# Shaping a nanobody against YjbR

The surface this nanobody covers on the YjbR protein from Paucidesulfovibrio is a stretch of strands bordered by loops, mixing charged side chains with greasy patches. All structures and binding outcomes here are computed, not measured.

The target: MADDFRTLLKEAYRSPDGWGRTYEELKVGGVFTLSVQASDTHSSTPEEILDDPFQYEAFEVTLSQDDAPFIDTPGKGAWDELKQRPWAEKFGRGYIAGVRVAEYLPVAEVQRVFDDLEAYAENKGK

The starting nanobody: QVQLVETGGGLVQPGGSLRLSCTASGFDVGKFSMTWYRQAPGKQRELVAVIYSGDDKTNYTDSVRGRFTISRDNTKNMVYLQMNSLKPEDTAVYYCNVLGFPSWGQGTQVTVSS

Predicted complex (target, then binder):
């Protein structure tokens, strides 16, 4: 679905005591795994659990490359190319090497990342 | 309540092997991409291995590729890291986590020393 990423978000876990909620990971183009999260324990706007993902202004996003090597591997990972994209400045190493993390990423930027990664993956698959 | 408990660390000589275990409760490890991270004193945390949701593809940091194997047992809700041909530079605290998850367990210490 080349549409709004928020329509793809499905709840995978919600704490019975009302603390924390996780959406299922999104597979993008068969080569990327995107963790797009919003809850009271994630860097989202607002930092609350809301039932309707369209009520968020920003999400926490972790970007991983499924196939070897890790996305940020110098000279080998996709980040060497993707770091040129306008949205890339929003993604840092976060607290761990091997993935790219954006905190409080606005909805429009999340959509741009999603669409760009789909196009990138399709281009490489041809 | 989500909980991840890492076990299996210890002291081992170079060239030795260890198998780390991660016991998960409160969620189904089969629904997530699961990871092992490590952190040595004074160094940045680094992703070591991932086993991805859906198709169980695996990926590794270059320094451990061919020596470490991540796996999981969905019926026991456990994730494993088999570590072979251990080197002093593998000395670190190893953590199990969900890819993109904000919390960390206590980790398990691996020390590779003569």
């Amino acid at each position: 679905m080349a549409d709004d990423f928020r329509t793809l978000l499905k709840e995978a876990y919600r704490s019975p005591d009302g603390w924390g909620r996780t959406y299922e990971e999104l597979k993008v183009g068969g080569v990327f795994t995107l963790s797009v999260q919003a809850s009271d324990t994630h860097s989202s706007t607002p930092e609350e659990i809301l039932d309707d993902p369209f009520q968020y202004e920003a999400f926490e996003v972790t970007l991983s490359q499924d196939d070897a090597p890790f996305i940020d591997t110098p000279g080998k990972g996709a980040w060497d190319e993707l770091k040129q994209r306008p949205w890339a400045e929003k993604f840092g190493r976060g607290y761990i090497a091997g993935v790219r993390v954006a905190e409080y990423l606005p909805v429009a930027e999340v959509q741009r990342v999603f669409d760009d990664l789909e196009a990138y993956a399709e281009n490489k698959g041809k | 309540q989500v909980q991840l408990v890492e076990t299996g660390g210890g002291l081992v000589q170079p060239g030795g092997s260890l198998r780390l275990s991660c016991t998960a409760s409160g969620f189904d490890v089969g629904k997530f991409s699961m990871t092992w991270y490590r952190q040595a004193p004074g160094k940045q945390r680094e992703l070591v291995a991932v086993i991805y949701s859906g198709d169980d593809k695996t990926n590794y940091t270059d320094s451990v590729r061919g020596r470490f194997t991540i796996s999981r047992d969905n019926t026991k809700n456990m994730v494993y890291l088999q570590m072979n041909s251990l080197k002093p530079e593998d000395t670190a605290v190893y953590y199990c986590n969900v890819l993109g998850f904000p919390s960390w367990g206590q980790g398990t210490q691996v020390t590779v020393s003569s």

Numbering runs sequentially along each chain, not by an antibody scheme. Each step substitutes nanobody residues in the parent, the best design so far.

## 1. Tyr52Ser/Lys57Asn/Leu99Thr

Suppose these substitutions go in. Is binding predicted to drop? Yes, it is. In the parent, CDR2's Tyr52 and CDR3's Leu99 rest against target Thr33, while Lys57 forms a salt bridge with target Asp67. The variant has no reliable pose, perhaps because it gives up both bulk and charge.

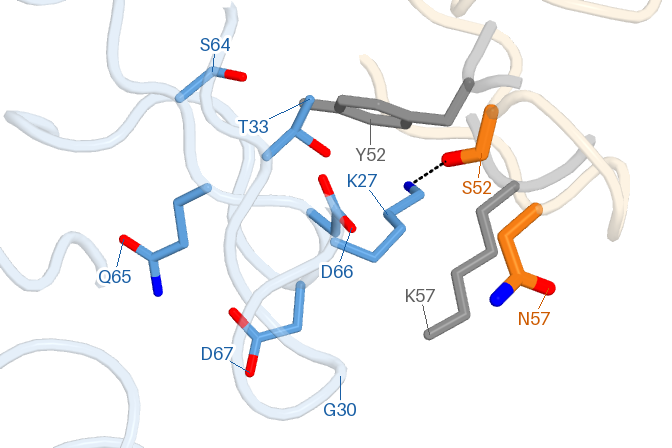
Tyr52Ser and Lys57Asn near target Thr33, Asp66 and Asp67, with old side chains gray, new ones orange and target residues blue. The close-ups each come from a single predicted structure, whose polar contacts are dashed; the text counts only contacts that most of the models share.

## 2. Tyr52Trp/Asn59Leu/Phe101Asp

Does predicted binding rise with this trio? No, it falls sharply, and the pose is uncertain. Leucine cannot reproduce Asn59's hydrogen bonds to the target backbone at Gln65 and Asp67. Tyr52's hydroxyl also goes, as does the Phe101 ring beside target Thr22, so the blame is hard to assign.

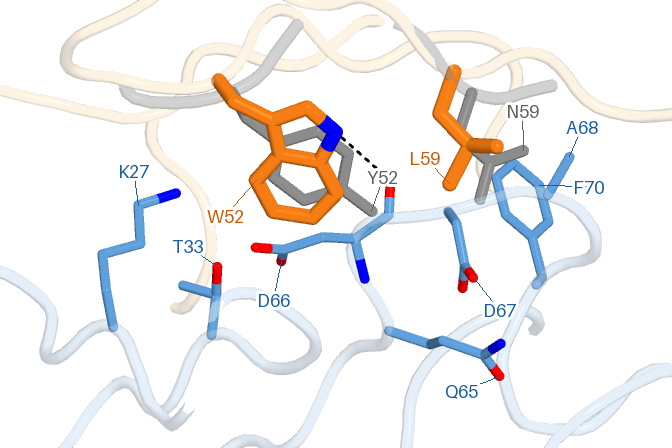
Asn59Leu and Tyr52Trp near target Gln65, Asp67 and Phe70.

## 3. Asn59His

Does Asn59His loosen the modelled hold? Yes, greatly, leaving no dependable pose. Histidine can form hydrogen bonds, but its larger ring probably cannot fit where asparagine meets the target's backbone, Ala68 and Phe70.

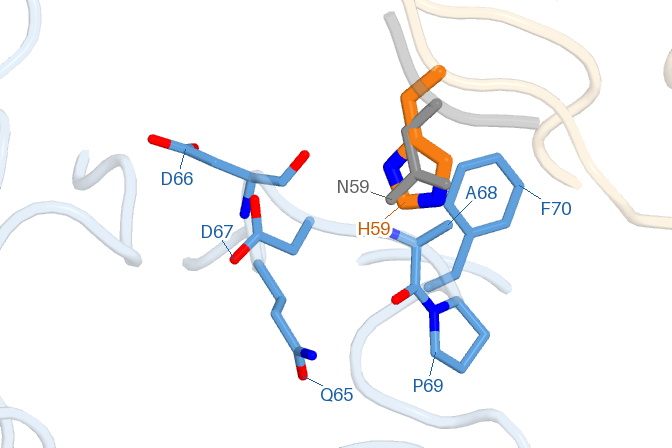
Asn59His beside the target segment from Gln65 to Phe70.

## 4. Ser33Thr/Tyr52Phe/Thr58Asn

How does this combination rate? Harmful, by prediction, with an unresolved pose. The parent's Ser33 hydrogen-bonds to target Glu25, and Tyr52 to target Ser64 and Gln65, while Thr58 only grazes target Asp66. Losing the tyrosine hydroxyl or crowding position 33 could each explain the decline.

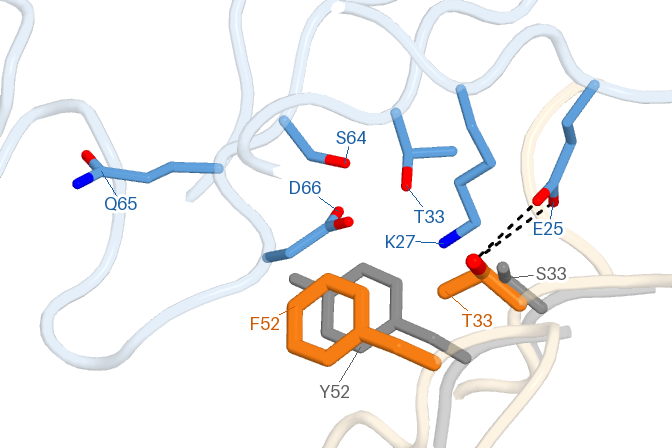
Tyr52Phe and Ser33Thr near target Glu25, Ser64 and Gln65.

## 5. Lys31Ile/Phe101Gly/Pro102Asn

With these in place, is binding predicted to drop? No, it rises, and this becomes the parent. In CDR1, Ile31 meets target Ala12, where lysine had no steady partner. In CDR3, Gly101 gives up target Thr22, but Asn102 hydrogen-bonds to the backbone of target Thr41, which proline only brushed.

The nanobody's Phe27 and Phe32 also reach target Tyr13, though Tyr52 and Asn59 lose some contact. No single substitution can claim the gain.

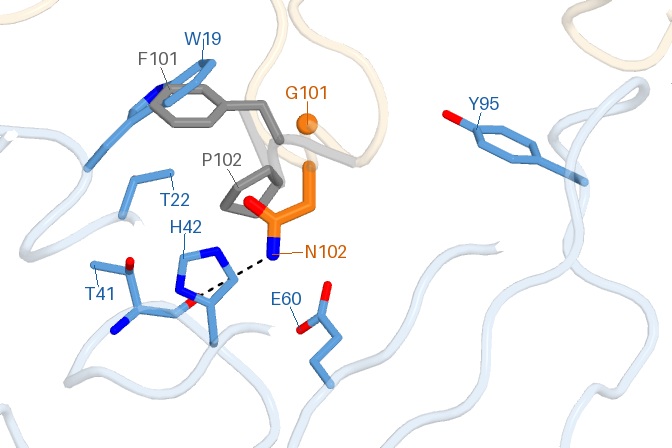
Pro102Asn and Phe101Gly near target Thr22, Thr41 and His42.

## 6. Leu99Gln/Gly100His/Ser103Gly

Do these CDR3 changes raise predicted binding? No, it plunges, and no convincing pose emerges. The parent's Leu99 lies against target Thr33 and Ser64, and Ser103 against target Trp19. Weakening those contacts may hurt, as may adding a ring where Gly100 skims the surface.

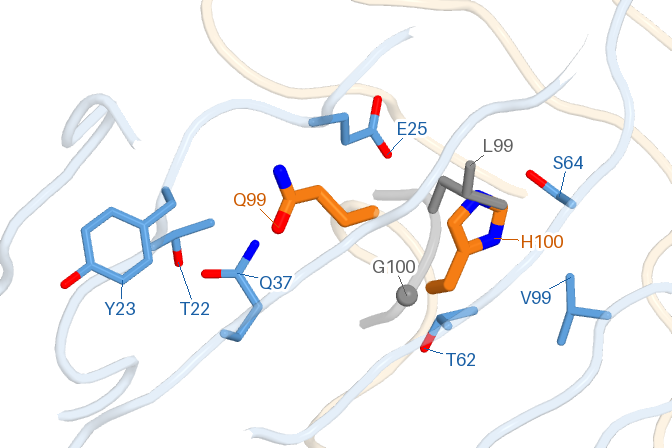
Leu99Gln and Gly100His near target Thr22, Thr62 and Ser64.

## 7. Tyr52Arg

Does Tyr52Arg weaken the predicted grip? Yes, severely, and the pose becomes unclear. Arginine might seem a natural partner for target Asp66, but tyrosine's flat ring and its hydrogen bond to the target's Gln65 backbone apparently matter more than charge.

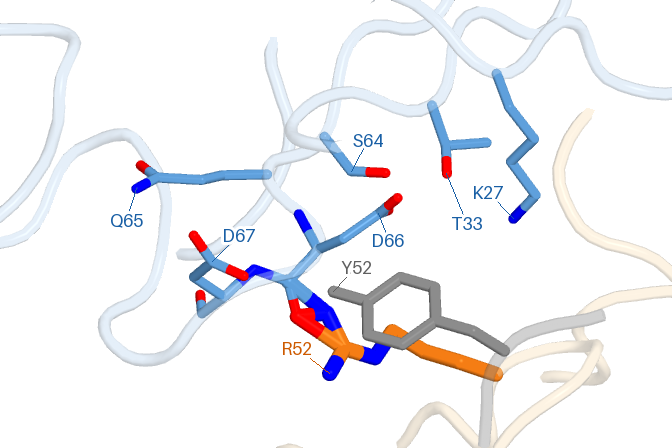
Tyr52Arg near target Gln65, Asp66 and Asp67.

## 8. Phe27Leu/Tyr52Arg/Ser53Tyr

What is the verdict on this set? Very harmful in the model, with no trustworthy pose. Tyr52Arg was damaging alone. The other changes remove the ring touching target Tyr13 and the serine that hydrogen-bonds to target Glu25 and Lys27.

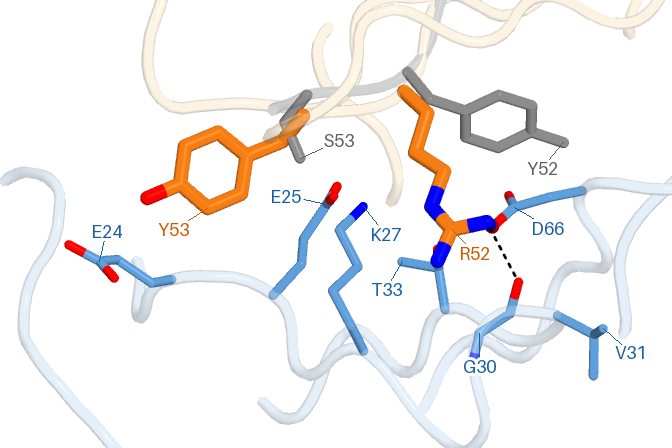
Tyr52Arg and Ser53Tyr near target Glu25, Lys27 and Asp66.

## 9. Phe32Asn/Ser33His/Tyr52Glu

Assume these are introduced. Is binding expected to drop? Yes, steeply, and the pose is unsettled. The parent's Phe32 spans target Ala12, Tyr13, Thr22 and Glu25, and Ser33 hydrogen-bonds to that glutamate. Besides disturbing both, the variant may put a repelling charge near target Asp66.

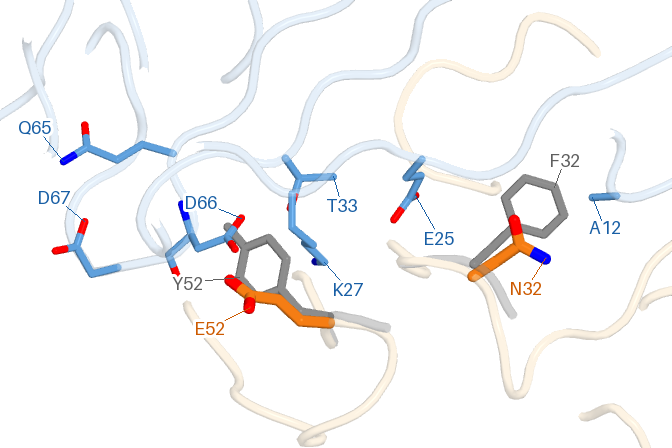
Phe32Asn and Tyr52Glu overlaid on the parent's pose, near target Ala12, Glu25 and Asp66.

## 10. Ser33Lys/Ser53Tyr/Asn59Met

Does modelled binding improve here? No, it falls a long way, without a credible pose. Asn59 makes only light contact in this parent, but both serines hydrogen-bond to target Glu25. Their replacements may be too large, despite lysine's complementary charge.

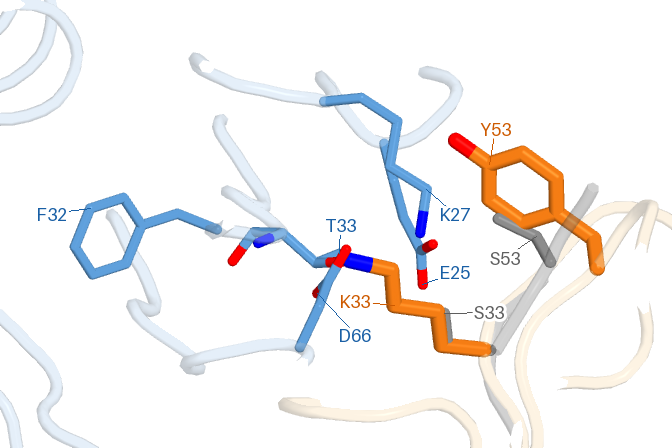
Ser33Lys and Ser53Tyr overlaid on the parent's pose, near target Glu25 and Lys27.

## 11. Ile31Val/Val50Tyr/Ser53Phe

Do these reduce the predicted hold? Yes, heavily, leaving the pose in doubt. Valine shortens the side chain touching target Ala12, and tyrosine adds bulk near target Phe70. Phenylalanine cannot make serine's side-chain hydrogen bonds to target Glu25 and Lys27, a plausible contributor.

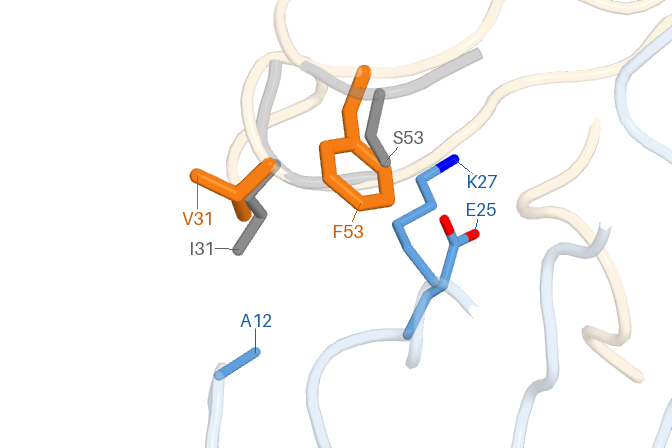
Ser53Phe and Ile31Val overlaid on the parent's pose, near target Ala12, Glu25 and Lys27.

## 12. Phe32Ile

How does Phe32Ile rate? Highly beneficial, by prediction, and it becomes the parent. Isoleucine only brushes target Ala12, Thr22, Tyr23 and Glu25, making less contact than the ring did.

The gains lie elsewhere. Tyr52 regains target Thr33, Asn59 recovers its hydrogen bond to the target's Gln65 backbone, and Gly100's backbone bonds to target His42. The smaller side chain may let the other loops settle more closely.

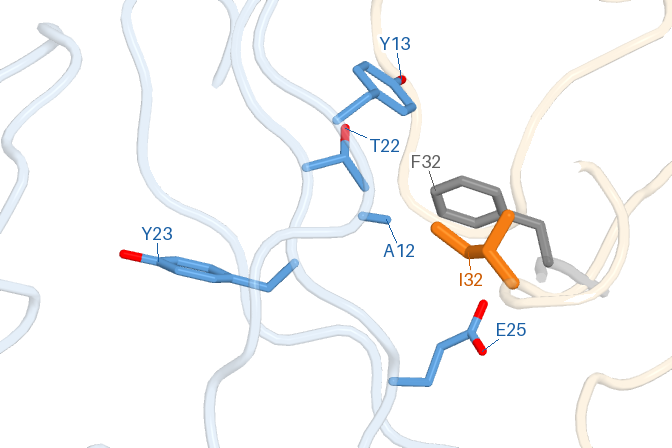
Phe32Ile near target Ala12, Tyr13, Thr22 and Glu25.

## 13. Ile32Phe/Ser53Gly/Asn102Gly

Suppose all three go in. Is binding predicted to drop? Yes, sharply. Phe32 recovers its broad contact, but that reverses a favorable substitution. Gly53 loses the hydrogen bonds to target Glu25 and Lys27, and Gly102 those to target Thr41 and Glu60. Each change could contribute.

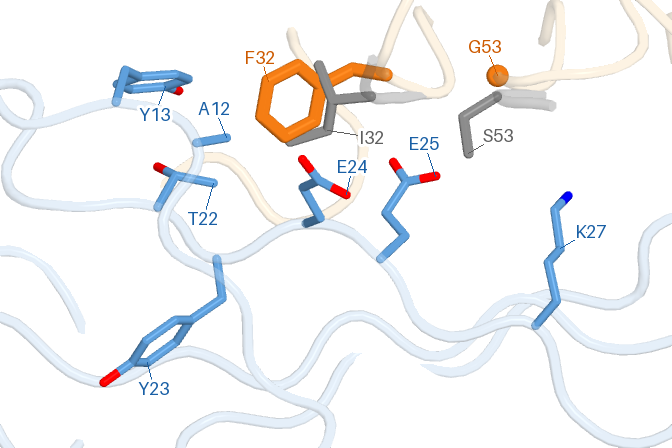
Ile32Phe and Ser53Gly near target Tyr13, Glu25 and Lys27.

## 14. Ser53Leu

Does Ser53Leu raise predicted binding? No, it lowers it greatly. Leucine merely grazes target Glu25 and Lys27, where serine made hydrogen bonds, and the distant Asn102 loses its bond to target Glu60. This charged pair appears to prefer a small hydroxyl.

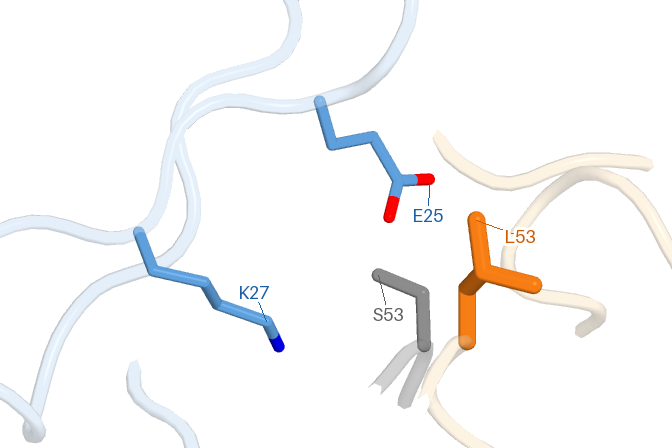
Ser53Leu beside target Glu25 and Lys27.

## 15. Ser53Glu/Val98Ile/Ser103Gly

Is the modelled hold reduced by these? Yes, it is. Glu53 hardly reaches target Lys27 or Glu25, and the latter may repel it. Gly103 gives up a hydrogen bond to the target's Gly18 backbone. Ile98 adds contact with target Thr22, but the extra packing seems not to compensate.

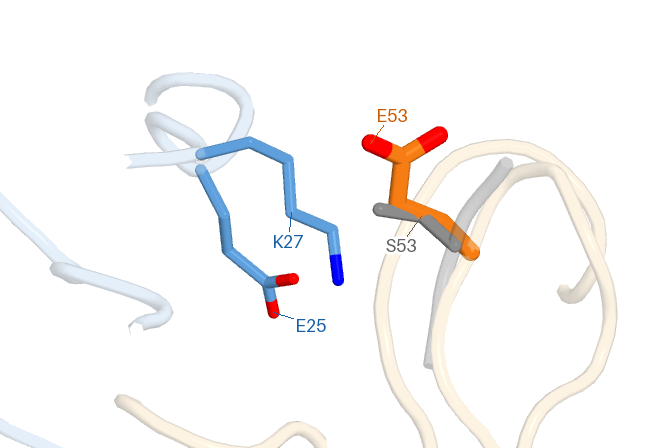
Ser53Glu beside target Glu25 and Lys27.

## 16. Tyr52Arg

How does Tyr52Arg rate in the Ile32 parent? Very harmful, the prediction says, with no stable answer for the pose. Here tyrosine touches target Thr33 and Asp66 and hydrogen-bonds to target Ser64 and Gln65, a combination that flexible arginine probably cannot match.

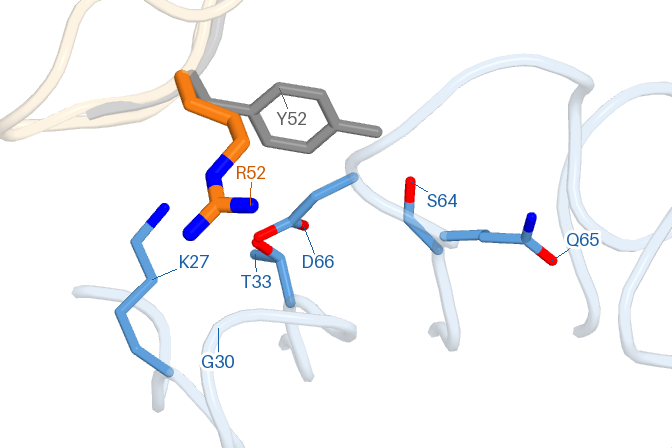
Tyr52Arg overlaid on the parent's pose, near target Thr33, Ser64 and Asp66.

## 17. Gly100Tyr

Assume Gly100Tyr is introduced. Is binding predicted to drop? Yes, by a wide margin. The ring contacts target Thr22, Ser35, Gln37 and Thr62 and hydrogen-bonds to the target's Tyr23 backbone. Yet the bond to target His42 disappears, along with Lys57's salt bridge and Leu99's contacts with target Thr33 and Ser64. The added bulk may lever the nanobody out of position.

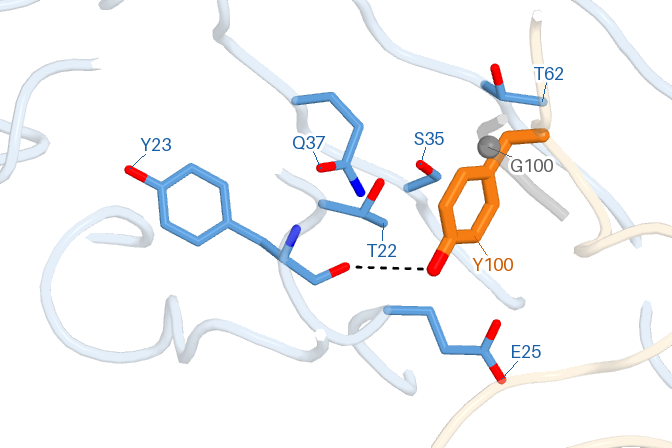
Gly100Tyr among target Thr22, Tyr23, Ser35, Gln37 and Thr62.

## What this target wants

The best design comes from step 12 and carries Lys31Ile/Phe32Ile/Phe101Gly/Pro102Asn. It is predicted to bind far better than the start, with moderate confidence in the interface.

Its sequence: QVQLVETGGGLVQPGGSLRLSCTASGFDVGIISMTWYRQAPGKQRELVAVIYSGDDKTNYTDSVRGRFTISRDNTKNMVYLQMNSLKPEDTAVYYCNVLGGNSWGQGTQVTVSS

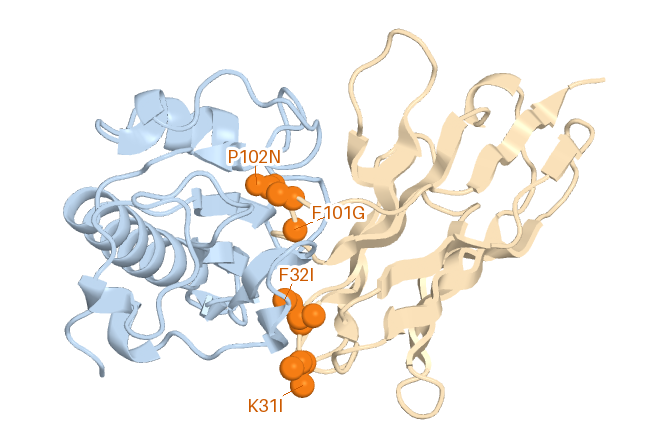
The final complex, with the target pale blue, the nanobody pale orange and changed side chains as orange spheres.

In the nanobody's CDR2, the predictions favor tyrosine at 52, serine at 53 for target Glu25 and Lys27, and asparagine at 59 for the target backbone. In CDR1, they favor isoleucine over phenylalanine at 32, and in CDR3, glycine at 100.

Ile31, Ser33, Lys57, Leu99, Asn102 and Ser103 supply further packing and polar contacts, though none is tested alone. The same holds for the framework's Tyr37 and Leu47, which cover target Ile96 and Phe70.

The predictions argue against arginine at 52, leucine at 53, histidine at 59 and tyrosine at 100. Overall, they favor preserving hydrogen bonds across the interface over adding bulk at any one spot.